Researcher: The target is an ACT domain-containing protein from Kordiimonadales, possibly just one domain of it.

Target sequence: MVFTSNTRARFSVQAEYEPSTLARILEIFNVKGVPCDSLMARMSQDGQQYIQLDTHDVADDTATNLANKMRQIVSVRSVRSEILVCLPKAS

Starting nanobody: QVQLQESGGGLVQPGGSLRLSCAASGFTLSRYWNRWYRQAPGEEREFVAFINSGGGAPNYADSVKGRFTISRDNGKNTLYLQMNSLKPEDTAVYFCVARYLGKTDSWGQGTQVTVSS

The two are predicted to dock like this:
């Protein structure tokens, strides 16, 4: 039984700034066929890049695989993934 | 072991120029993201300048933009900070910093820059 239809995932990435980092992240999602519901990328003055990507219908093992692949990018310092489960109201 | 050594600091009059150097040993700077920080007495360290591992995308604190230039000579494994139009508020100890994939920063020991009339 799968409850992924109400499951949202948020990925928070901290990286050293490189122009190619965002493109490599998006390619990881593209290869896995995982949708991108929203994306934000910001660079701080001190050369850190912060990327937040939201998606839906992502199982826990898929989210773990995506995070691990992003961690393999040379510029990426950390990846945090959050699974938000939207439970049905009482029945 | 991995070491960073700054040099080129000193006493200079307002409006003057200095070029700081940061020589790396035990590792290759171009595999790292490089930064300069500075710290005045009684204050926290503040960001000055950034250069990415490929030698591009330099960025600067607003207080030094247009006056300071970060660069790297990969053949000499040395990071530079060219400081022009120096002001008394630039007085600080300057540190170079290098960071590699997922590791903590490697810091130099610092070089003193004093700008006074």
């Amino acid at each position: 039984m799968v409850f992924t239809s109400n499951t949202r995932a948020r990925f928070s990435v901290q990286a050293e700034y490189e122009p190619s980092t965002l493109a490599r992240i998006l390619e990881i999602f593209n290869v896995k066929g995982v949708p991108c519901d929203s994306l934000m990328a910001r660079m701080s003055q001190d050369g850190q890049q912060y990327i937040q990507l939201d998606t839906h219908d992502v199982a826990d093992d898929t989210a773990t695989n995506l995070a691990n692949k992003m961690r393999q990018i040379v510029s990426v310092r950390s990846v945090r993934s959050e699974i938000l489960v939207c439970l049905p109201k009482a029945s | 072991q991995v070491q960073l050594q700054e040099s080129g600091g000193g006493l200079v009059q307002p409006g003057g120029s200095l070029r700081l150097s940061c020589a790396a040993s035990g590792f290759t700077l171009s595999r790292y993201w490089n930064r300069w920080y500075r710290q005045a007495p009684g204050e926290e360290r503040e960001f000055v300048a950034f250069i990415n591992s490929g030698g591009g995308a330099p960025n600067y604190a607003d207080s030094v933009k247009g006056r300071f230039t970060i660069s790297r000579d990969n053949g000499k494994n040395t990071l530079y900070l060219q400081m022009n139009s120096l002001k008394p508020e630039d007085t600080a100890v300057y540190f170079c910093v290098a960071r590699y994939l997922g590791k903590t920063d490697s810091w130099g020991q610092g070089t003193q820059v004093t700008v006074s009339s």

Where is the site?

Modeller: It spans target strands and loops at E16–P19, M43, Q45–Q48 and V74–R77. All structures and binding effects here are computed, not measured. Numbering is sequential along each chain, and residues are the binder's unless marked as the target's.

Researcher: What is the impact of S53F, N59V and R99Q on binding strength?

Modeller: Predicted strength decreases. Two polar CDR2 residues turn hydrophobic and CDR3 loses a charge, but neither the start nor this mutant docks reliably, so contacts offer no explanation.

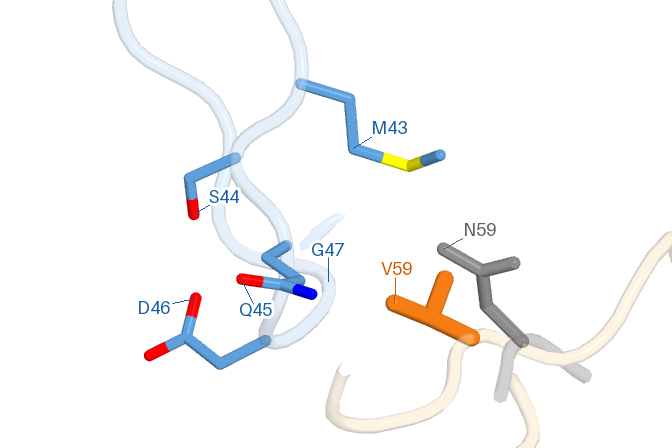
N59V near target M43 and D46, with the old side chain gray, the new one orange and target residues blue. In every panel, a dashed line is a polar contact in that particular model; a bond that most other predictions lack is treated as absent in the text.

Researcher: Do W33Y, R35K, N59R and R99L hurt or help?

Modeller: They hurt predicted binding. All three CDRs change, still without a dependable pose to interpret.

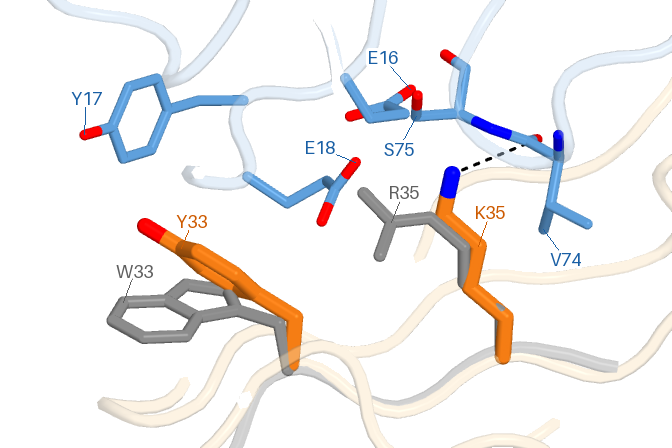
W33Y and R35K near target E16 and E18, with the old binder laid onto the new pose.

Researcher: Are W33Y, N59L, L101A and G102D bad news?

Modeller: No, predicted binding rises, and this becomes the parent sequence. A defined pose emerges: Y33 in CDR1 rests against target E16 and S75, and L59 in CDR2 meets target M43, a natural hydrophobic partner. A101 and D102 in CDR3 make no lasting contact. No single mutation can take the credit.

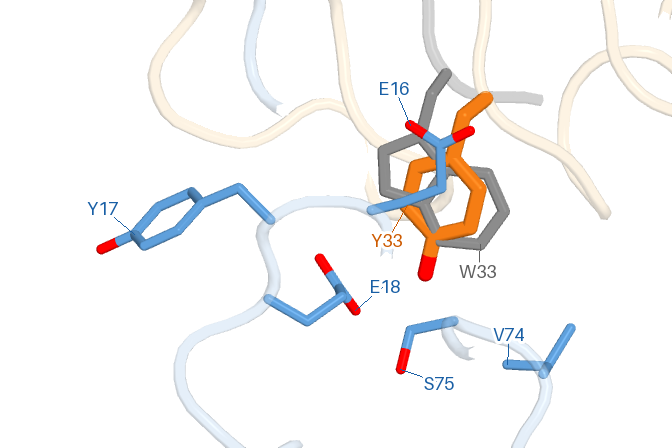
W33Y near target E16, E18 and S75.

Researcher: How do Y33T, R35Q, S53R and K103R affect binding strength?

Modeller: Predicted strength falls sharply, and the pose becomes uncertain. In the parent sequence, CDR1's R35 forms a salt bridge with target E16 and hydrogen bonds to the backbone of target D46 and G47. Losing that charge and the Y33 ring plausibly matters. Also replaced are S53, which grazed target E18, and K103, which bonded to the backbone of target R71 and V76.

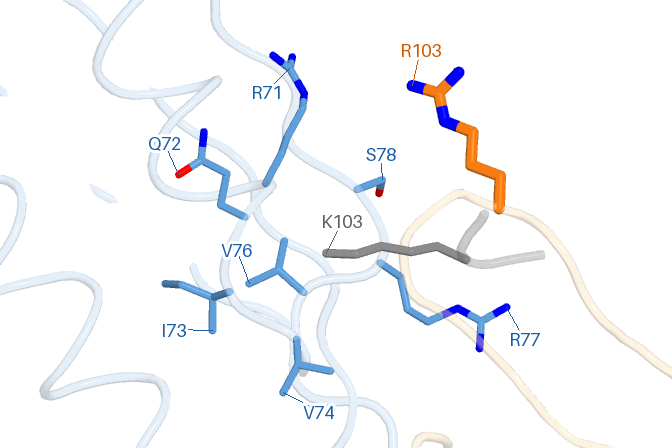
K103R near target R71 and V76, with the mutant laid onto the earlier pose.

Researcher: Do G56S, A57Y and Y100R help or hurt?

Modeller: They help predicted binding and are carried forward. In CDR2, Y57 reaches target Y17, adding aromatic packing where alanine had no steady contact. Positions 56 and 100 remain unengaged. R35 moves away from the like-charged target R77, though bonds from R35 and R99 to the backbone of target G47 and V74, respectively, disappear.

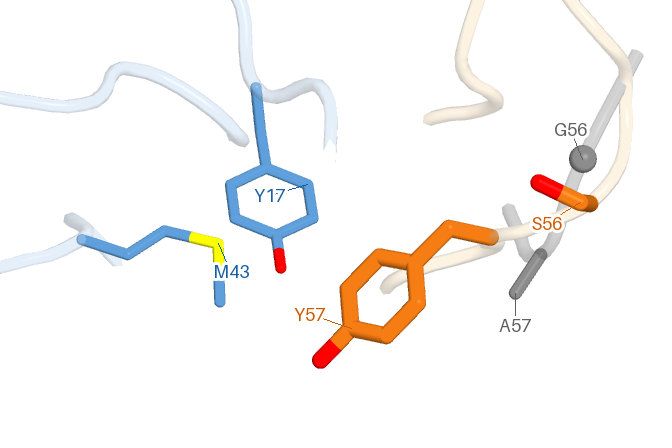
A57Y and G56S near target Y17 and M43.

Researcher: Are Y33R, R35N and R99Y bad for binding?

Modeller: Yes, predicted binding suffers greatly, with no reliable pose. Y33, which by now also hydrogen bonds to target E18, loses its ring, and asparagine cannot replace R35's salt bridge. Those losses may outweigh any relief from removing R99's charge beside target R77.

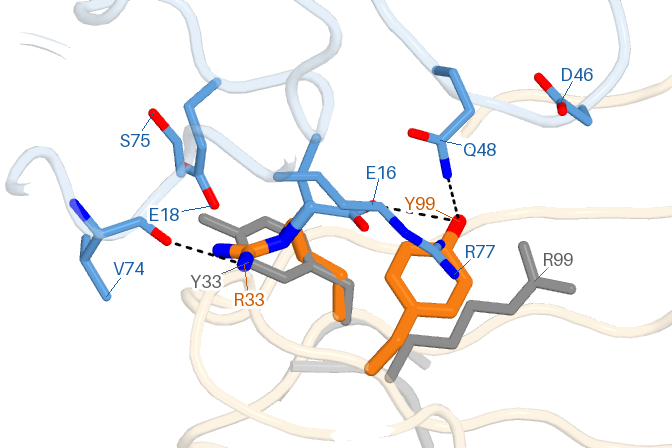
Y33R and R99Y near target E16, E18 and R77.

Researcher: What is the effect of Y33F, N52S, L59E and D105E?

Modeller: Expected strength drops steeply, and docking becomes unreliable. Y33 and CDR2's N52 both hydrogen bonded to target E18; phenylalanine lacks the hydroxyl, and serine may be too short. Glutamate also puts a charge where L59 met the hydrophobic target M43. D105 had no steady partner.

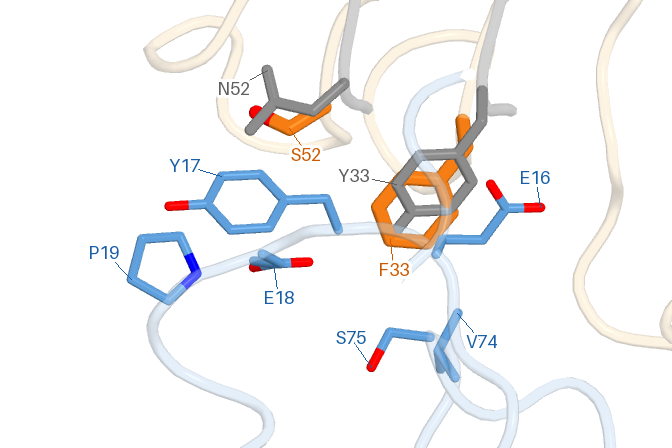
Y33F and N52S near target E16 and E18.

Researcher: Do Y33F, Y57G, L59N and D105P hurt or help?

Modeller: They hurt badly in the prediction, leaving no clear pose. Beyond the Y33 hydroxyl, this mutant gives up the ring against target Y17 and the leucine against target M43, probably stripping away much of CDR2's packing.

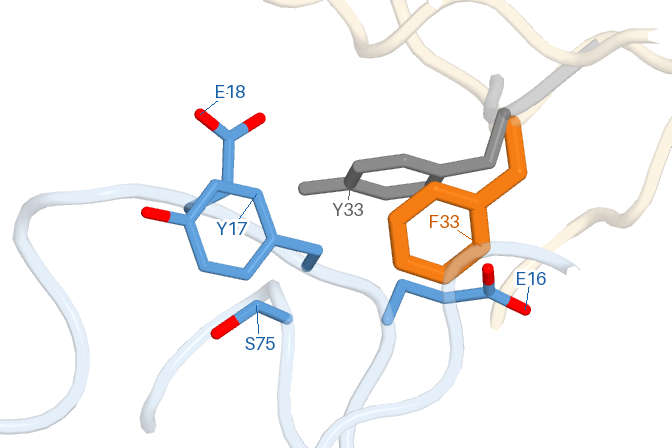
Y33F near target E16 and E18, with the mutant laid onto the earlier pose.

Researcher: Are Y33F, S56T and R99Q bad news?

Modeller: Yes, predicted binding suffers, though the pose survives. F33 still lies against target E16 and S75 but loses the packing and hydrogen bond with target E18, a likely cost. Q99 removes a like-charge pairing yet only brushes target E16 and R77, and position 56 stays unengaged.

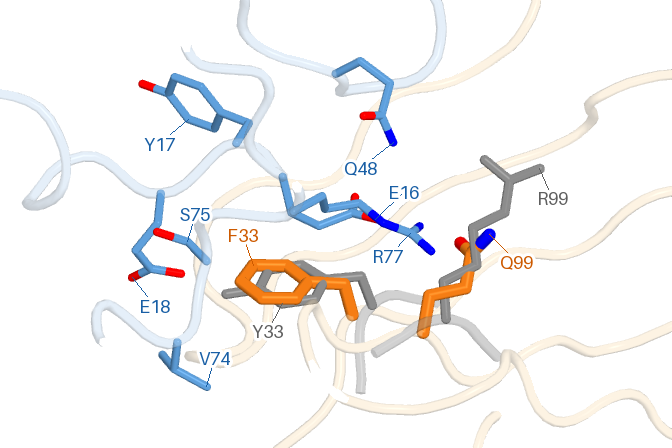
Y33F and R99Q near target E16, E18 and R77.

Researcher: What do R31D, N34L and D105P do to binding strength?

Modeller: Predicted strength increases, making this the parent sequence. Neither the two CDR1 positions nor 105 in CDR3 holds a target contact before or after. Elsewhere, S53 gains a hydrogen bond to target E18, so the benefit may be indirect, perhaps through loop shape.

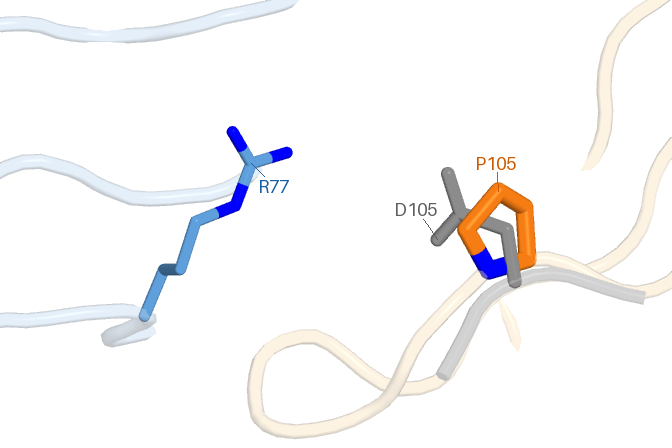
D105P with target R77.

Researcher: Do Y33S, F50R and S53I help or hurt?

Modeller: They hurt predicted binding severely, and no trustworthy pose remains. CDR2's F50 lay against target Y17, D46 and G47, where a flexible, charged arginine may fit poorly. Serine cannot match Y33's broad packing, and isoleucine lacks the hydroxyl that S53 offered target E18.

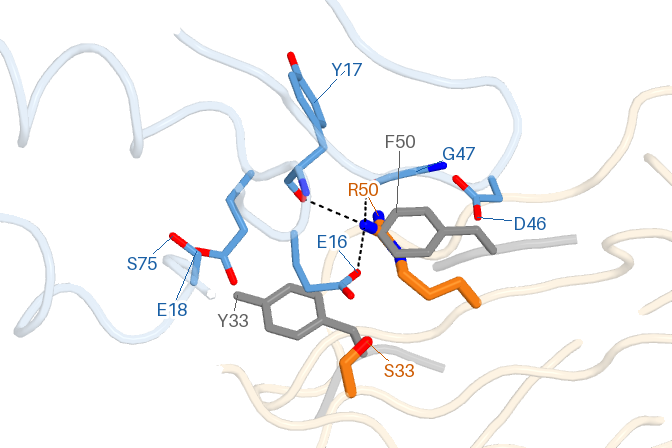
F50R and Y33S near target Y17, E18 and D46.

Researcher: Are S53V, Y57D, L59I and R99A bad for binding?

Modeller: Yes, modelled binding falls a long way, without a settled pose. Valine cannot keep S53's bond to target E18, aspartate removes the ring touching target Y17 and M43, and alanine trims R99's packing against target R77. Isoleucine may also fit target M43 differently, but these effects cannot be separated.

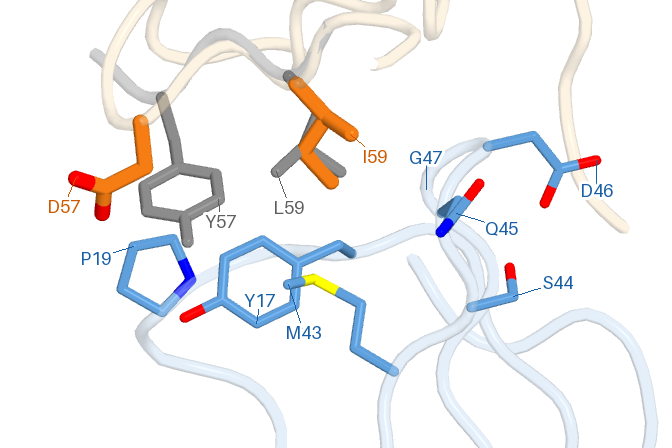
L59I and Y57D near target Y17 and M43, with the mutant laid onto the earlier pose.

Researcher: What is the impact of F50I, G54A, Y57H and L59A?

Modeller: Predicted strength decreases greatly, and placement becomes uncertain. F50, Y57 and L59 together covered target Y17 and M43, and shrinking all three probably loosens that fit. G54 only grazed target E18.

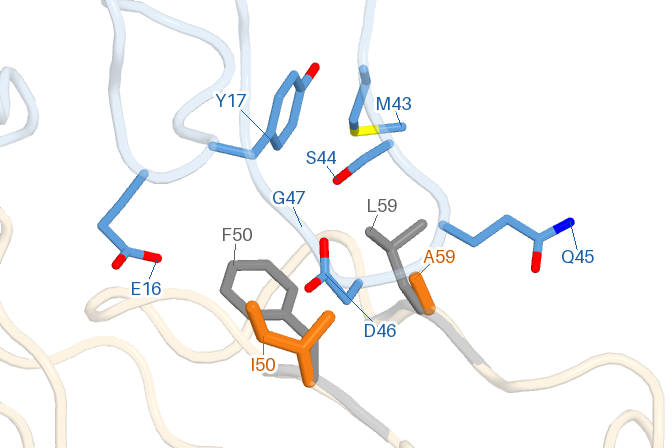
F50I and L59A near target Y17 and M43, with the mutant laid onto the earlier pose.

Researcher: Do S53P and P58I hurt or help?

Modeller: They hurt predicted binding. P53 merely brushes target E18, where serine made a hydrogen bond, while position 58 stays unengaged. A101 gains packing against target R77, but F50 loses target Y17 and G47, suggesting that relocating a proline reshapes CDR2.

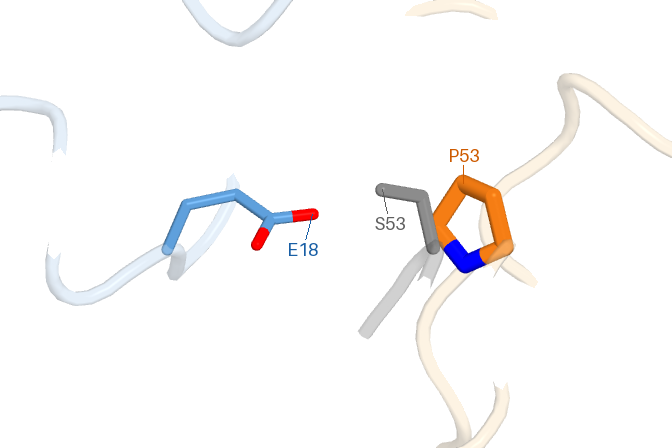
S53P near target E18.

Researcher: Are G54S and D102Y bad news?

Modeller: Yes, computed binding weakens. Yet Y102 lies against target R71 and R77 and bonds to the former's backbone, whereas aspartate only grazed target V76. Position 54 loses just a light touch on target E18. The contacts don't explain the result.

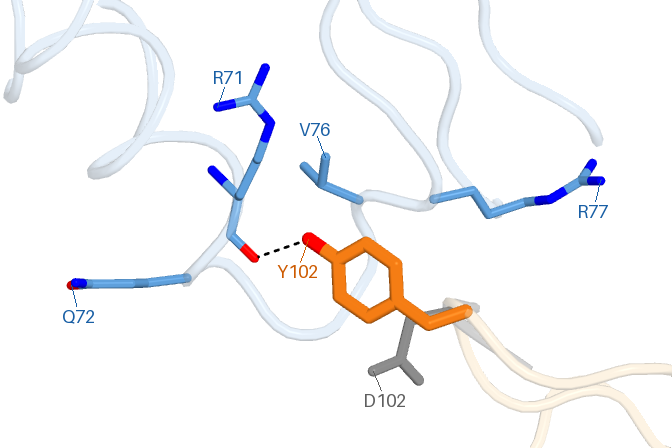
D102Y near target R71, V76 and R77.

Researcher: How do K103G and T104D affect binding strength?

Modeller: Predicted strength increases, and both are kept. Neither CDR3 position has a steady target contact in the parent sequence or the mutant, but A101's backbone gains a hydrogen bond to target R77. Added flexibility or a more negative loop may help CDR3 settle beside that arginine.

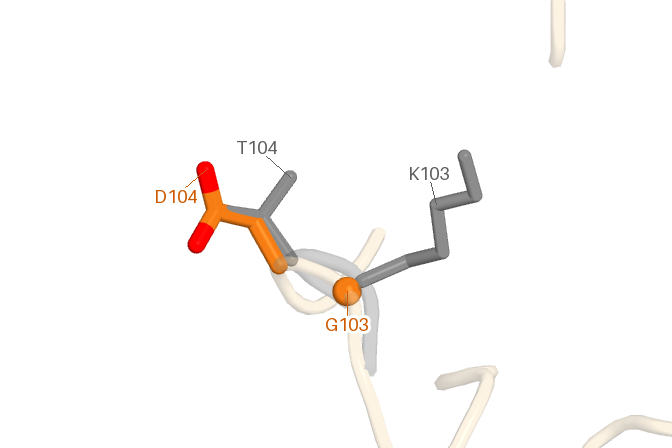
K103G and T104D, with no target residue close enough to draw.

Researcher: Do F50L, Y57L and A101F help or hurt?

Modeller: They hurt predicted binding heavily, leaving the pose unresolved. Both rings against target Y17 become leucines, so hydrophobicity alone may not suffice there. A101 sat against target E16 and S75 while bonding to target R77, a spot that phenylalanine could overcrowd.

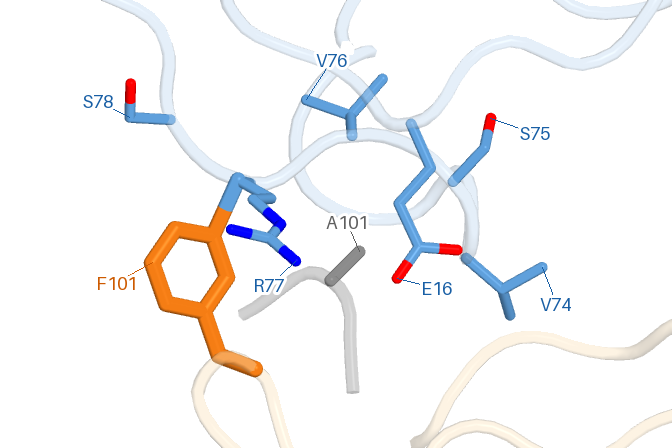
A101F near target E16, S75 and R77.

Researcher: Which design is best overall?

Modeller: The one combining R31D, W33Y, N34L, G56S, A57Y, N59L, Y100R, L101A, G102D, K103G, T104D and D105P. Its predicted binding is far better than the starting nanobody's, with moderate confidence in the interface.

Final sequence: QVQLQESGGGLVQPGGSLRLSCAASGFTLSDYYLRWYRQAPGEEREFVAFINSGGSYPLYADSVKGRFTISRDNGKNTLYLQMNSLKPEDTAVYFCVARRADGDPSWGQGTQVTVSS

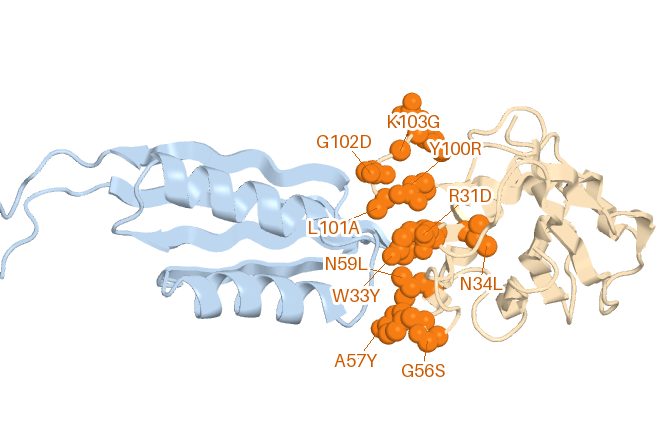
The final complex, with the target pale blue, the binder pale orange and side chains that differ from the start as orange spheres.

Researcher: What does this target want from a binder?

Modeller: The predictions favor hydrogen-bond donors around target E18, supplied by Y33, N52 and S53, with the Y33 ring also covering target E16 and S75. They favor a positive R35 that pairs with target E16 and bonds to the backbone of target D46.

For packing, they favor aromatic F50 and Y57 against target Y17 and hydrophobic L59 against target M43, while framework F47 rests on target Q45 and D46. In CDR3, they favor a small A101 whose backbone can reach target R77.

They argue against removing those donors or the R35 charge, shrinking or charging the packing residues, and adding bulk at 101 or 102. Because the mutations came in groups, each positional preference remains an inference.